# A Nanobody against the Lysine-Rich Face of YbeY

## The starting design and how it sits

The target is the endoribonuclease YbeY from *Candidatus* Uhrbacteria, possibly one domain of the full protein. YbeY is a conserved bacterial enzyme involved in RNA processing. The binder is a nanobody, numbered sequentially along the chain shown.

Target sequence: MLKADWSNSPLSEKSQMEILREVSLILKIKKDLLVSLAFVSPAIIKKLNGNYRGKDKVTDVLSFPFINVDNLVGEVLVCLEQAKKQAEEFQHSLEEEITILLVHGLIHLFGFDHLKKLEAEKMFALQKKVLKKLDIDWEIPEAG

Starting nanobody: EVQLVESGGGLVQAGGSLRLSCVASGISIEDDFLAWYRQPPGNERDWVATIDGDETYYADSVKGRFTVSRDNAKNTLYLQMNSLEPEDTATYYCWDISYAIWGQGTLVTVSS

In silico complex, binder last:
Amino acid sequence: MLKADWSNSPLSEKSQMEILREVSLILKIKKDLLVSLAFVSPAIIKKLNGNYRGKDKVTDVLSFPFINVDNLVGEVLVCLEQAKKQAEEFQHSLEEEITILLVHGLIHLFGFDHLKKLEAEKMFALQKKVLKKLDIDWEIPEAG
Amino acid sequence: EVQLVESGGGLVQAGGSLRLSCVASGISIEDDFLAWYRQPPGNERDWVATIDGDETYYADSVKGRFTVSRDNAKNTLYLQMNSLEPEDTATYYCWDISYAIWGQGTLVTVSS
Repeated sequence: MLKADWSNSPLSEKSQMEILREVSLILKIKKDLLVSLAFVSPAIIKKLNGNYRGKDKVTDVLSFPFINVDNLVGEVLVCLEQAKKQAEEFQHSLEEEITILLVHGLIHLFGFDHLKKLEAEKMFALQKKVLKKLDIDWEIPEAG
Repeated sequence: EVQLVESGGGLVQAGGSLRLSCVASGISIEDDFLAWYRQPPGNERDWVATIDGDETYYADSVKGRFTVSRDNAKNTLYLQMNSLEPEDTATYYCWDISYAIWGQGTLVTVSS
């Protein structure tokens, strides 16, 4: 089962547990694994995006996988302010948008790379299945 | 206790074939999400192939040349590599998503 250290989360404990449970089930997680999940400012995520991805701009979510760190799989960072903007743009609640970003970040953390077309299709199919279980009707993004 | 151990790498001429093995111990790989990645010299680790149950997926660069498979009786993941090219030179790693573990890698060198 996935377990998480949460930092600055706006989600209820019930929502936190449901997200981790459904992602654990879809990824067939068979071991207690730890992830770090944090909500950060636009300035912090912009700096991290610049330092690690070479893009000096605000982004909605970043995933940092760790290798050879016991049971700690990695870290997912969500920009809460960017999530608020996207929730309004996509006409769903902030909680739904945060859930979409967390599910995306968690699946990506396990090595799925959406830069390869076929792996991206599998990743998005997994995302859609998890989000459906969480009662979120999500549309797979168009390429490009 | 829980380990993935790759083997079958080596030096091969362009156009040749190799079969890589990834033997799991301490766990059963039946029904797991399993993948092969490779790291070319001086480059980042890159996705090669995934197997999920009976479904298989391949990077465009290896499609038609590589085949991923699983033998549950031997608790082993395979990568059959045909029509090898110098660009396939890399250290190949297996990855079990269900347990979040990597193997230590096996080196494949394809000479022209």

Every structure and every outcome below is computed, not measured, so experiments could disagree with any of them.

In the starting model, the nanobody meets a surface that mixes greasy side chains with many lysines. From CDR1, the backbones of Glu30 and Asp31 hydrogen-bond to the target's Lys30 and Lys28, Asp32 forms a salt bridge with the target's Lys30, and Phe33 lies against the target's Leu27, Phe112, Lys122 and Leu126. In CDR2, Asp52 pairs with the target's Lys28 and Lys122, and Tyr57 also touches Lys122. CDR3 supplies Trp95 and Ile97 against the target's Phe110, Ser98 at Lys28 and Lys30, Tyr99 beside Lys30 and Lys31, and Ala100 against Leu33. In the framework, Tyr37 hydrogen-bonds to the backbone of the target's Gly111, while Asp46 pairs with its Lys116. This design is the first incumbent.

## CDR3 and the central aromatic of CDR1

The first candidate carries two CDR3 mutations, Ile97 to Phe and Tyr99 to Glu. When they are applied, predicted contact with the target should weaken, and by a large margin. In the incumbent, Ile97 touches the target's Phe110 and Phe112, and Tyr99 touches Lys30 and Lys31. The model finds no reliable placement for the variant, so its new contacts cannot be read and neither mutation can be singled out. The incumbent stays.

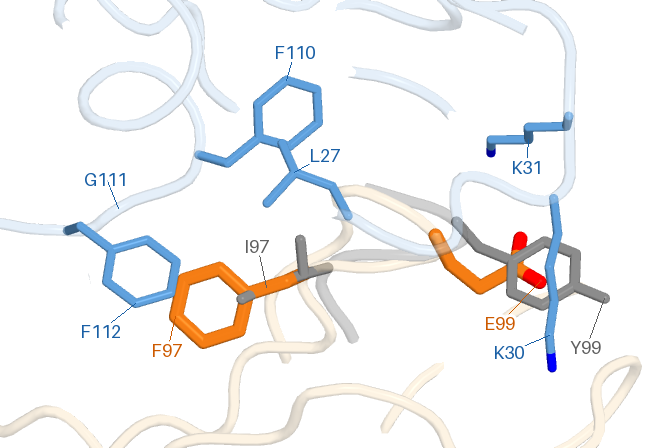
Ile97 to Phe and Tyr99 to Glu, with the old side chains in gray, the new ones in orange and target residues including Phe110, Phe112, Lys30 and Lys31 in blue. In every panel, a dashed line is a polar contact in that particular model; the description keeps to bonds found in a majority of the models.

The next candidate combines Phe33 to Leu in CDR1 with Ala100 to Leu in CDR3. For this variant, predicted binding probably deteriorates. Leu33 keeps the target's Leu27 and Phe112 but loses Lys122 and Leu126, perhaps because it is smaller than Phe and lacks an aromatic ring. Leu100 still meets the target's Leu33 and adds Val73 and Phe110, yet Trp95 loses its hydrogen bond to the backbone of Phe110. The two effects cannot be separated, and the incumbent is retained.

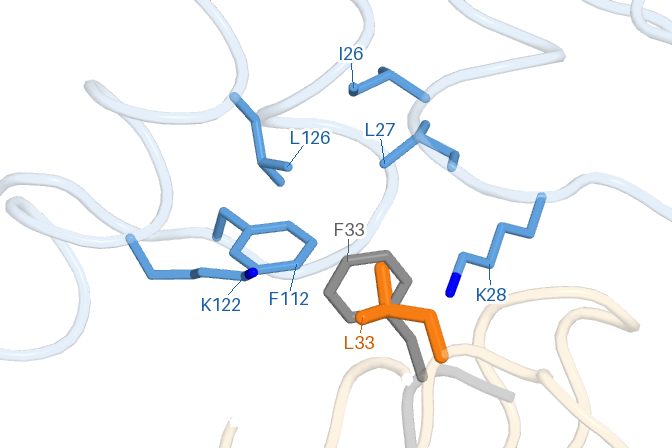
Phe33 to Leu, shown with target residues including Leu27, Phe112, Lys122 and Leu126.

## CDR1 and CDR2 beside the charged residues

Another candidate pairs Asp31 to Tyr in CDR1 with Thr50 to Lys in CDR2. The variant shows poorer predicted binding. Tyr31 keeps the backbone hydrogen bond to the target's Lys28. Thr50 has only a marginal contact with the target's Glu119, whereas Lys50 forms a salt bridge with it, as opposite charges allow, and hydrogen-bonds to the backbone of Gly111. Trp102 also gains contact with the target's Ile67, but Trp95 again loses its hydrogen bond at Phe110. The contacts alone do not explain the decline. The incumbent is unchanged.

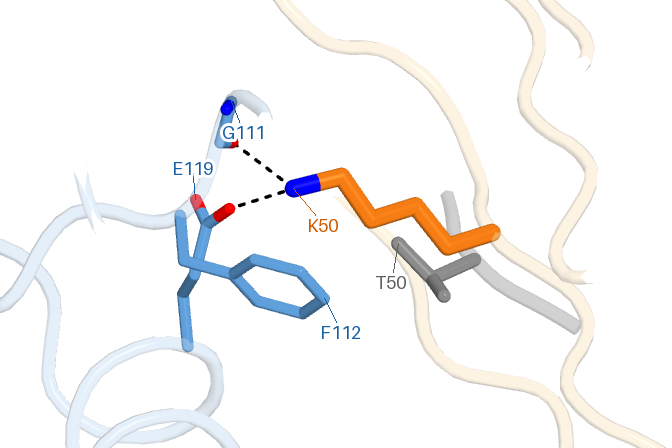
Thr50 to Lys, shown with the target's Gly111, Phe112 and Glu119.

Asp32 to Glu in CDR1 is then tried together with Ser98 to Leu in CDR3. If both are made, predicted binding to the target is likely to be far poorer. Asp32 pairs with the target's Lys30. The side chain of Ser98 hydrogen-bonds to the backbone of Lys28, and its backbone bonds to that of Lys30. No dependable pose emerges for the variant. Leu cannot replace the serine side chain's hydrogen bond, which may contribute, but the longer acid at position 32 is also a suspect. The incumbent remains.

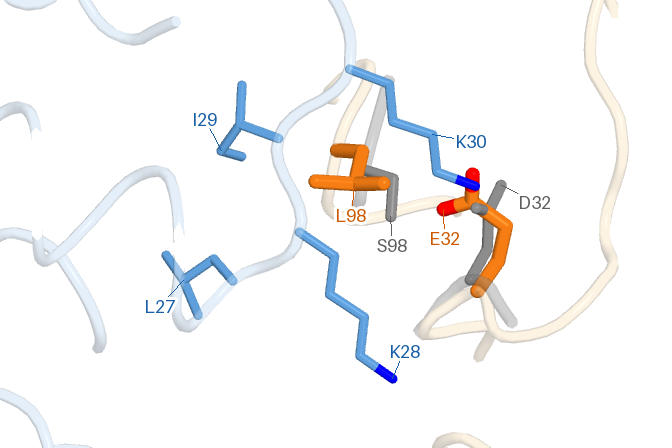
Asp32 to Glu and Ser98 to Leu, laid onto the earlier design's pose, with the target's Leu27, Lys28, Ile29 and Lys30.

## CDR2 and the far end of CDR3

Here the binder is changed by Asp52 to Asn in CDR2 and Ile101 to Phe in CDR3. What follows for predicted binding is enhancement. Asn52 gives up the salt bridges to the target's Lys28 and Lys122 and keeps a hydrogen bond to Lys28. Ile101 has no steady partner, while Phe101 rests against the target's Asn68, possibly because its side chain is larger. Nearby, Trp102 gains Ile67 and a backbone hydrogen bond to Asn68, and Ile97 gains Leu27. The mutations arrive together, so the credit is shared. This candidate becomes the incumbent.

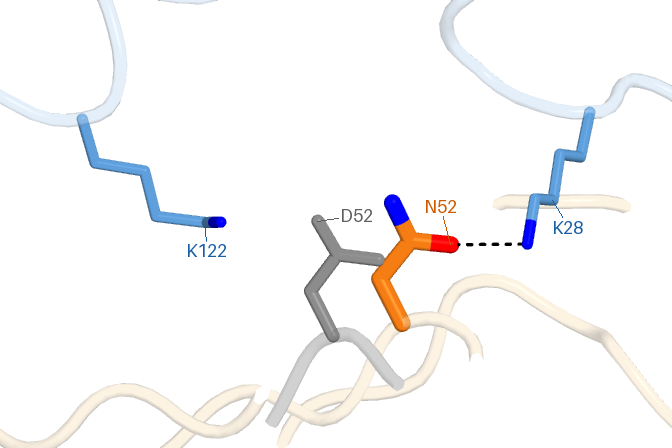
Asp52 to Asn, shown with the target's Lys28 and Lys122.

From this new incumbent, Ser28 to Asp in CDR1 is combined with Phe101 to Ile, which reverses the recent change in CDR3. Computed for the pair: weaker binding to the target. Asp28 only grazes the target's Lys30, and Ile101 keeps no more than a trace of contact with Asn68, in line with its smaller side chain. Trp95 loses both of its contacts with Phe110, and Ile97 loses Leu27, though Arg45 now reaches Ile67. The incumbent is kept.

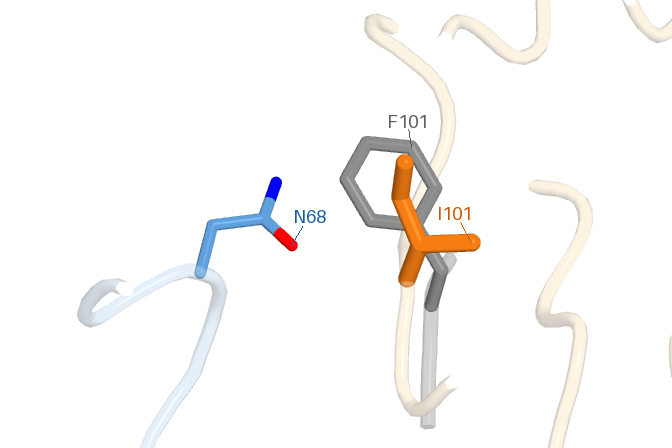
Phe101 to Ile, shown with the target's Asn68.

The same reversal, Phe101 to Ile, returns alongside Glu30 to Ser in CDR1. When these are applied, predicted contact with the target should weaken. Ser30 loses the backbone hydrogen bond to the target's Lys30, and Ile101 no longer holds Asn68. Trp102 drops its backbone hydrogen bond to Asn68, and Ile97 leaves Leu27. Phe101 may help to anchor this edge through its size, although position 30 changes too. The incumbent stands.

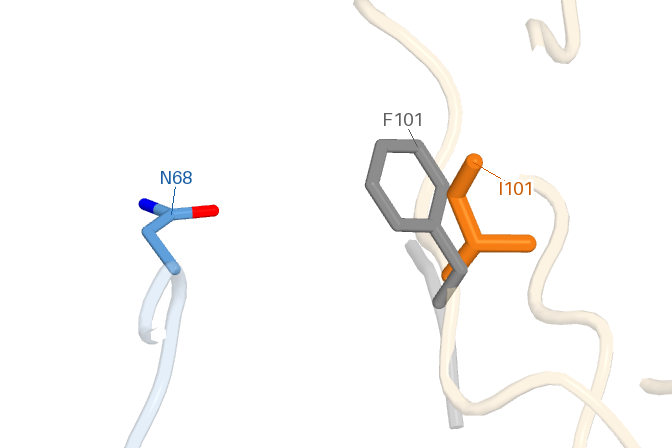
Phe101 to Ile in the second pairing, shown with the target's Asn68.

A further candidate joins Gly53 to Ala in CDR2 with Phe101 to Leu in CDR3. For this variant, predicted binding probably deteriorates. Gly53 has only a slight contact with the target's Lys28, and Ala53 has none. Leu101 is greasy but not aromatic, and it loses Asn68, as does the backbone of Trp102. Three replacements of Phe101 have now coincided with a predicted decline, each with a different partner mutation, so the case for Phe here is suggestive, not isolated. The incumbent is not replaced.

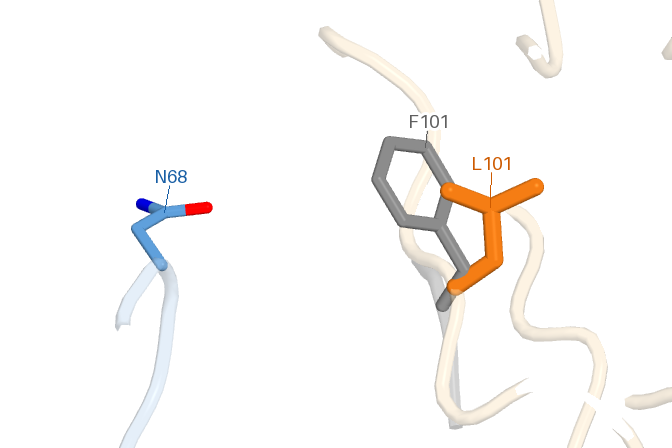
Phe101 to Leu, shown with the target's Asn68.

## CDR1 between the lysines and the greasy pocket

Phe33 to Trp in CDR1 is next tested with Ala100 to Thr in CDR3. The variant shows much poorer predicted binding. Trp33 retains the target's Leu27, Phe112 and Leu126, and adds Lys28 and a hydrogen bond to the backbone of Ile26. Thr100 keeps Leu33 and gains Phe110. Elsewhere, however, Tyr37 and Trp95 lose their hydrogen bonds to the backbones of Gly111 and Phe110, and Ile97 loses Leu27. The bulk of Trp may disturb these neighbors, though Thr100 could share the blame. The incumbent remains in place.

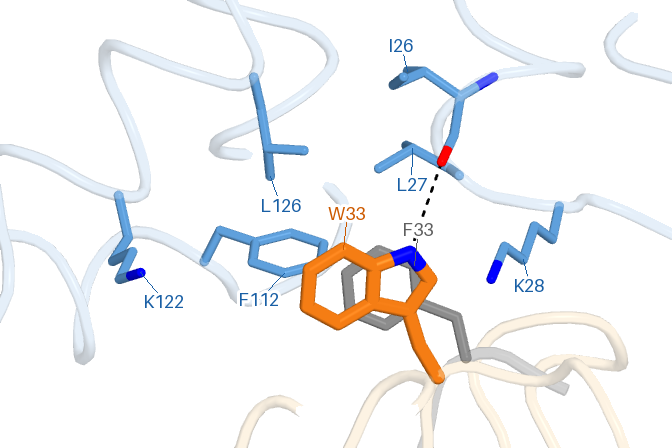
Phe33 to Trp, shown with target residues including Ile26, Leu27, Lys28 and Phe112.

Asp32 to Glu returns, now with Ser98 to Asp. If both are made, predicted binding is likely to be far poorer. The incumbent's Asp32 pairs with the target's Lys30, and Ser98 bonds to Lys28 and Lys30. The variant yields no trustworthy placement, so the loss cannot be traced to particular contacts. Asp98 is polar, but it is larger than Ser and charged, which may not suit this tight spot. The incumbent holds.

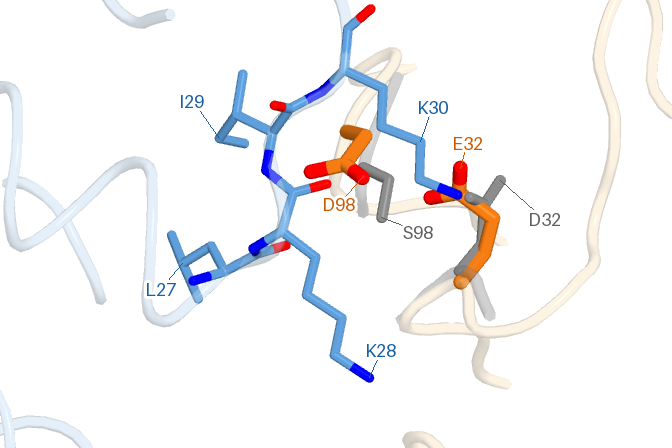
Asp32 to Glu and Ser98 to Asp, laid onto the earlier design's pose, with the target's Leu27, Lys28, Ile29 and Lys30.

The binder is now changed by Asp31 to Tyr and Phe33 to Trp, both in CDR1. What follows for predicted binding is impairment. Tyr31 keeps the backbone hydrogen bond to the target's Lys28 but loses the salt bridge, as expected for a side chain without a negative charge. Trp33 again adds Ile26 and Lys28 while keeping its greasy partners. Extra contacts at position 33 do not rescue the pair, and the incumbent is carried on.

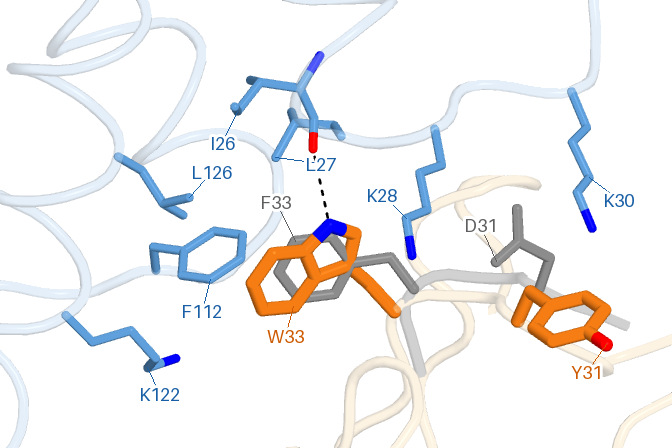
Asp31 to Tyr and Phe33 to Trp, shown with target residues including Ile26, Leu27, Lys28 and Phe112.

Phe33 to Tyr is then combined with Ser98 to Leu. Computed for this pair: far weaker binding to the target. The incumbent's Phe33 touches the target's Leu27, Phe112 and Leu126, while Ser98 bonds to Lys28 and Lys30. The model again offers no settled pose. Leu98 has accompanied a large predicted loss before, and its lack of a polar group may matter, but this candidate alone does not clear Tyr33. The incumbent survives.

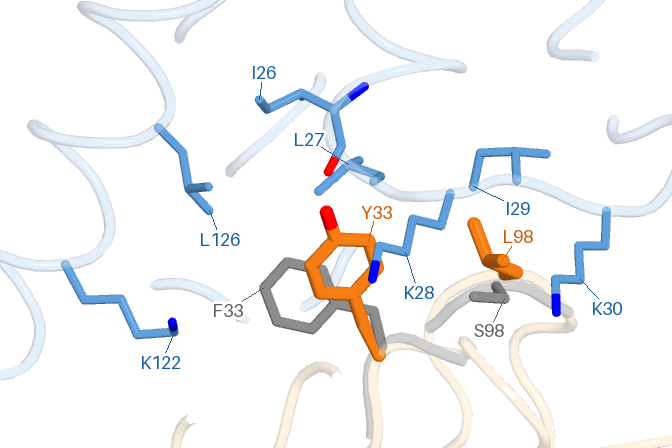
Phe33 to Tyr and Ser98 to Leu, laid onto the earlier design's pose, with target residues including Leu27, Lys28, Lys30 and Lys122.

## CDR1 and CDR2 among the lysines

Asp32 to Thr in CDR1 is paired with Tyr57 to Trp in CDR2. When they are applied, predicted contact with the target should weaken. Thr32 still touches the target's Lys30 but, being uncharged, has no salt bridge. Trp57 keeps Lys122. Several contacts appear nearby: Asp31 pairs with Lys30, Thr50 hydrogen-bonds to Lys122, and Ser98 bonds to the backbone of Leu27. These gains leave the decline only partly explained. The incumbent continues.

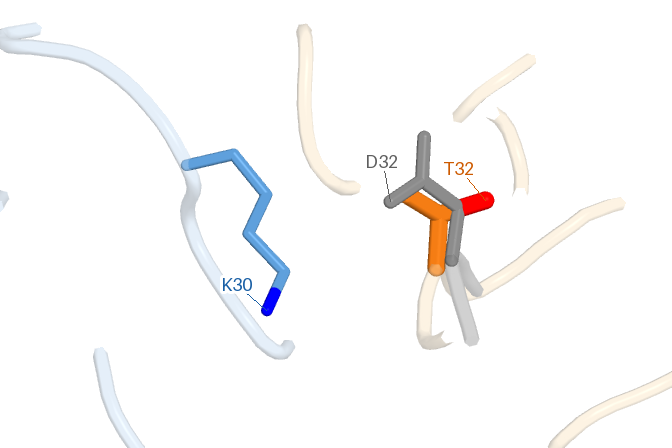
Asp32 to Thr, shown with the target's Lys30.

Two acids enter CDR2 through Gly53 to Asp and Tyr57 to Asp. For this variant, predicted binding probably improves. Gly53 only brushes the target's Lys28, while Asp53 forms a salt bridge with it. Asp57 keeps Tyr57's contact with Lys122 and adds a salt bridge. Asp31 loses its own salt bridge to Lys28, but negative charge facing two lysines plausibly outweighs that. The share of each acid is unknown. This candidate becomes the incumbent.

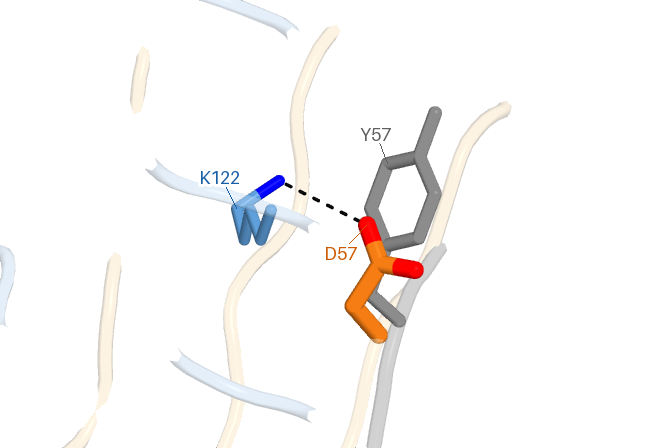
Tyr57 to Asp, shown with the target's Lys122.

Phe33 to Ser in CDR1 is next joined by Asp53 to Phe in CDR2. The variant shows much poorer predicted binding. Ser33 has little more than faint contact with the target's Leu27 and Lys28, having lost Phe112 and Leu126. Phe53 cannot form the salt bridge to Lys28, and Asp31 loses its backbone hydrogen bond there. A small polar residue probably fills the greasy pocket poorly, but both changes remove contacts. The incumbent is untouched.

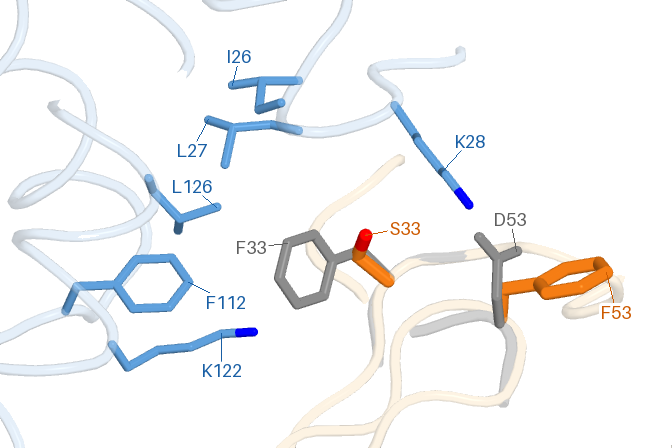
Phe33 to Ser and Asp53 to Phe, shown with target residues including Leu27, Lys28, Phe112 and Leu126.

Asp32 to Asn and Phe33 to Tyr, neighbors in CDR1, are tested together. If both are made, predicted binding is likely to be better. Asn32 exchanges the salt bridge with the target's Lys30 for a hydrogen bond and stays in contact with it. Tyr33 keeps Leu27 and Phe112, loses Leu126 and gains a hydrogen bond to Lys122. Tyr plausibly works by keeping the aromatic ring while adding a polar group, though Asn32 may contribute as much. This candidate becomes the incumbent.

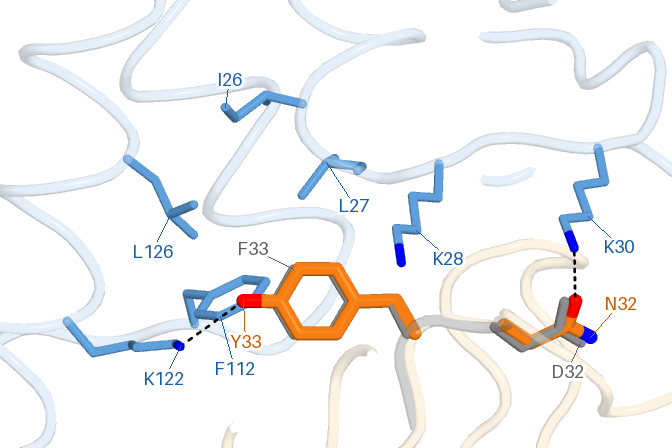
Asp32 to Asn and Phe33 to Tyr, shown with target residues including Leu27, Lys30, Phe112 and Lys122.

The binder is changed again by Glu30 to Ser and Ser98 to Leu. What follows for predicted binding is severe impairment. The incumbent's Glu30 uses its backbone to bond to the target's Lys30, and Ser98 bonds to Lys28 and Lys30. No pose can be relied on for the variant. Every candidate with a changed Ser98 has now fallen far behind in the predictions, consistent with a need for a small polar side chain, even though a partner mutation was always present. The incumbent stays.

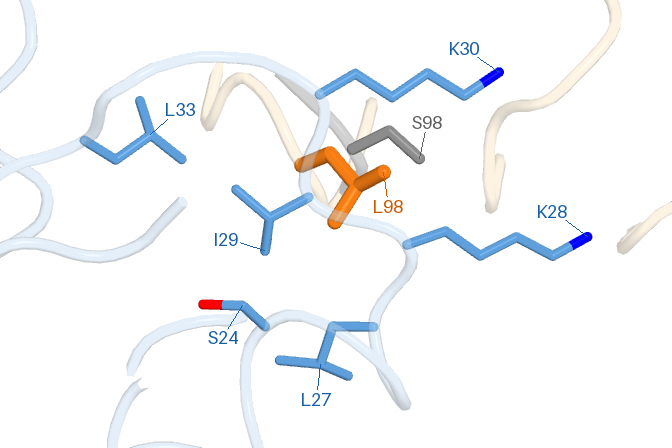
Ser98 to Leu, laid onto the earlier design's pose, with target residues including Lys28, Ile29, Lys30 and Leu33.

Glu30 to Trp and Asp31 to Glu complete the work on CDR1. Computed for the pair: essentially unaltered binding to the target. Both positions keep their backbone hydrogen bonds, Trp30 to the target's Lys30 and Glu31 to its Lys28. Since these contacts come from the backbone, a change of side chain can plausibly leave them intact. With no predicted gain, the candidate is not carried forward.

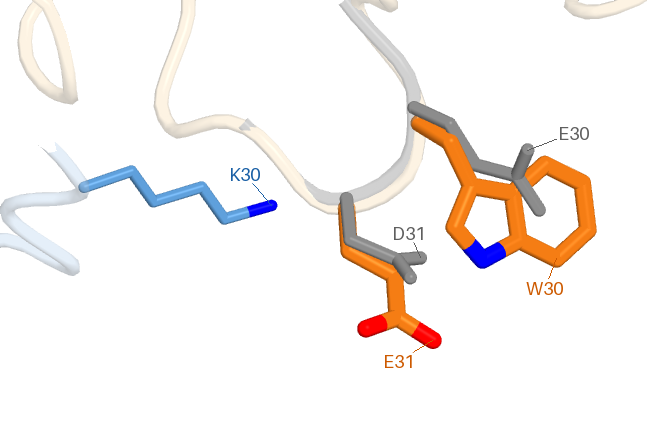
Glu30 to Trp and Asp31 to Glu, shown with the target's Lys30.

The overall best is therefore the design with Asn32, Tyr33, Asn52, Asp53, Asp57 and Phe101. It is predicted to bind far better than the starting design, and its modelled interface is confident.

Final nanobody: EVQLVESGGGLVQAGGSLRLSCVASGISIEDNYLAWYRQPPGNERDWVATINDDETDYADSVKGRFTVSRDNAKNTLYLQMNSLEPEDTATYYCWDISYAFWGQGTLVTVSS

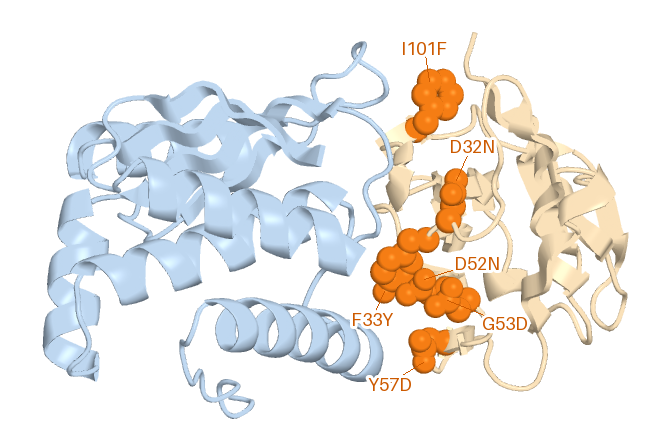
The whole final complex, with the target in pale blue, the binder in pale orange and the side chains that differ from the start as orange spheres.

## What this target wants from a binder

The predictions favor a binder that joins an aromatic and greasy core to polar and acidic groups facing the target's lysines. Position 33 lies at the center of this arrangement. Tyr does best there when paired with Asn32, touching Leu27 and Phe112 and reaching Lys122. Leu, Trp and Ser all appear in weaker predicted candidates, so contact count alone is a poor guide.

Around that center, Asp53 and Asp57 suit Lys28 and Lys122, although they were introduced together. More acid is not always better: Asn replaces Asp at positions 32 and 52 in improved candidates, keeping hydrogen bonds to Lys30 and Lys28. Glu30 and Asp31 contribute backbone hydrogen bonds, and their side chains seem to tolerate some change, though Tyr31 accompanies predicted losses.

In CDR3, Ser98 is the position to leave alone, since both Leu and Asp coincide with large predicted losses. Phe101 is favored over Ile and Leu beside Asn68. Ala100 is best kept small, because Leu and Thr bring no predicted benefit, and Ile97 and Tyr99 are prudently retained, though their separate roles remain untested. Trp95 deserves protection too: its contact with Phe110 is lost in several weaker candidates. As most mutations were tested in pairs, these preferences are best treated as hypotheses for single-mutation tests.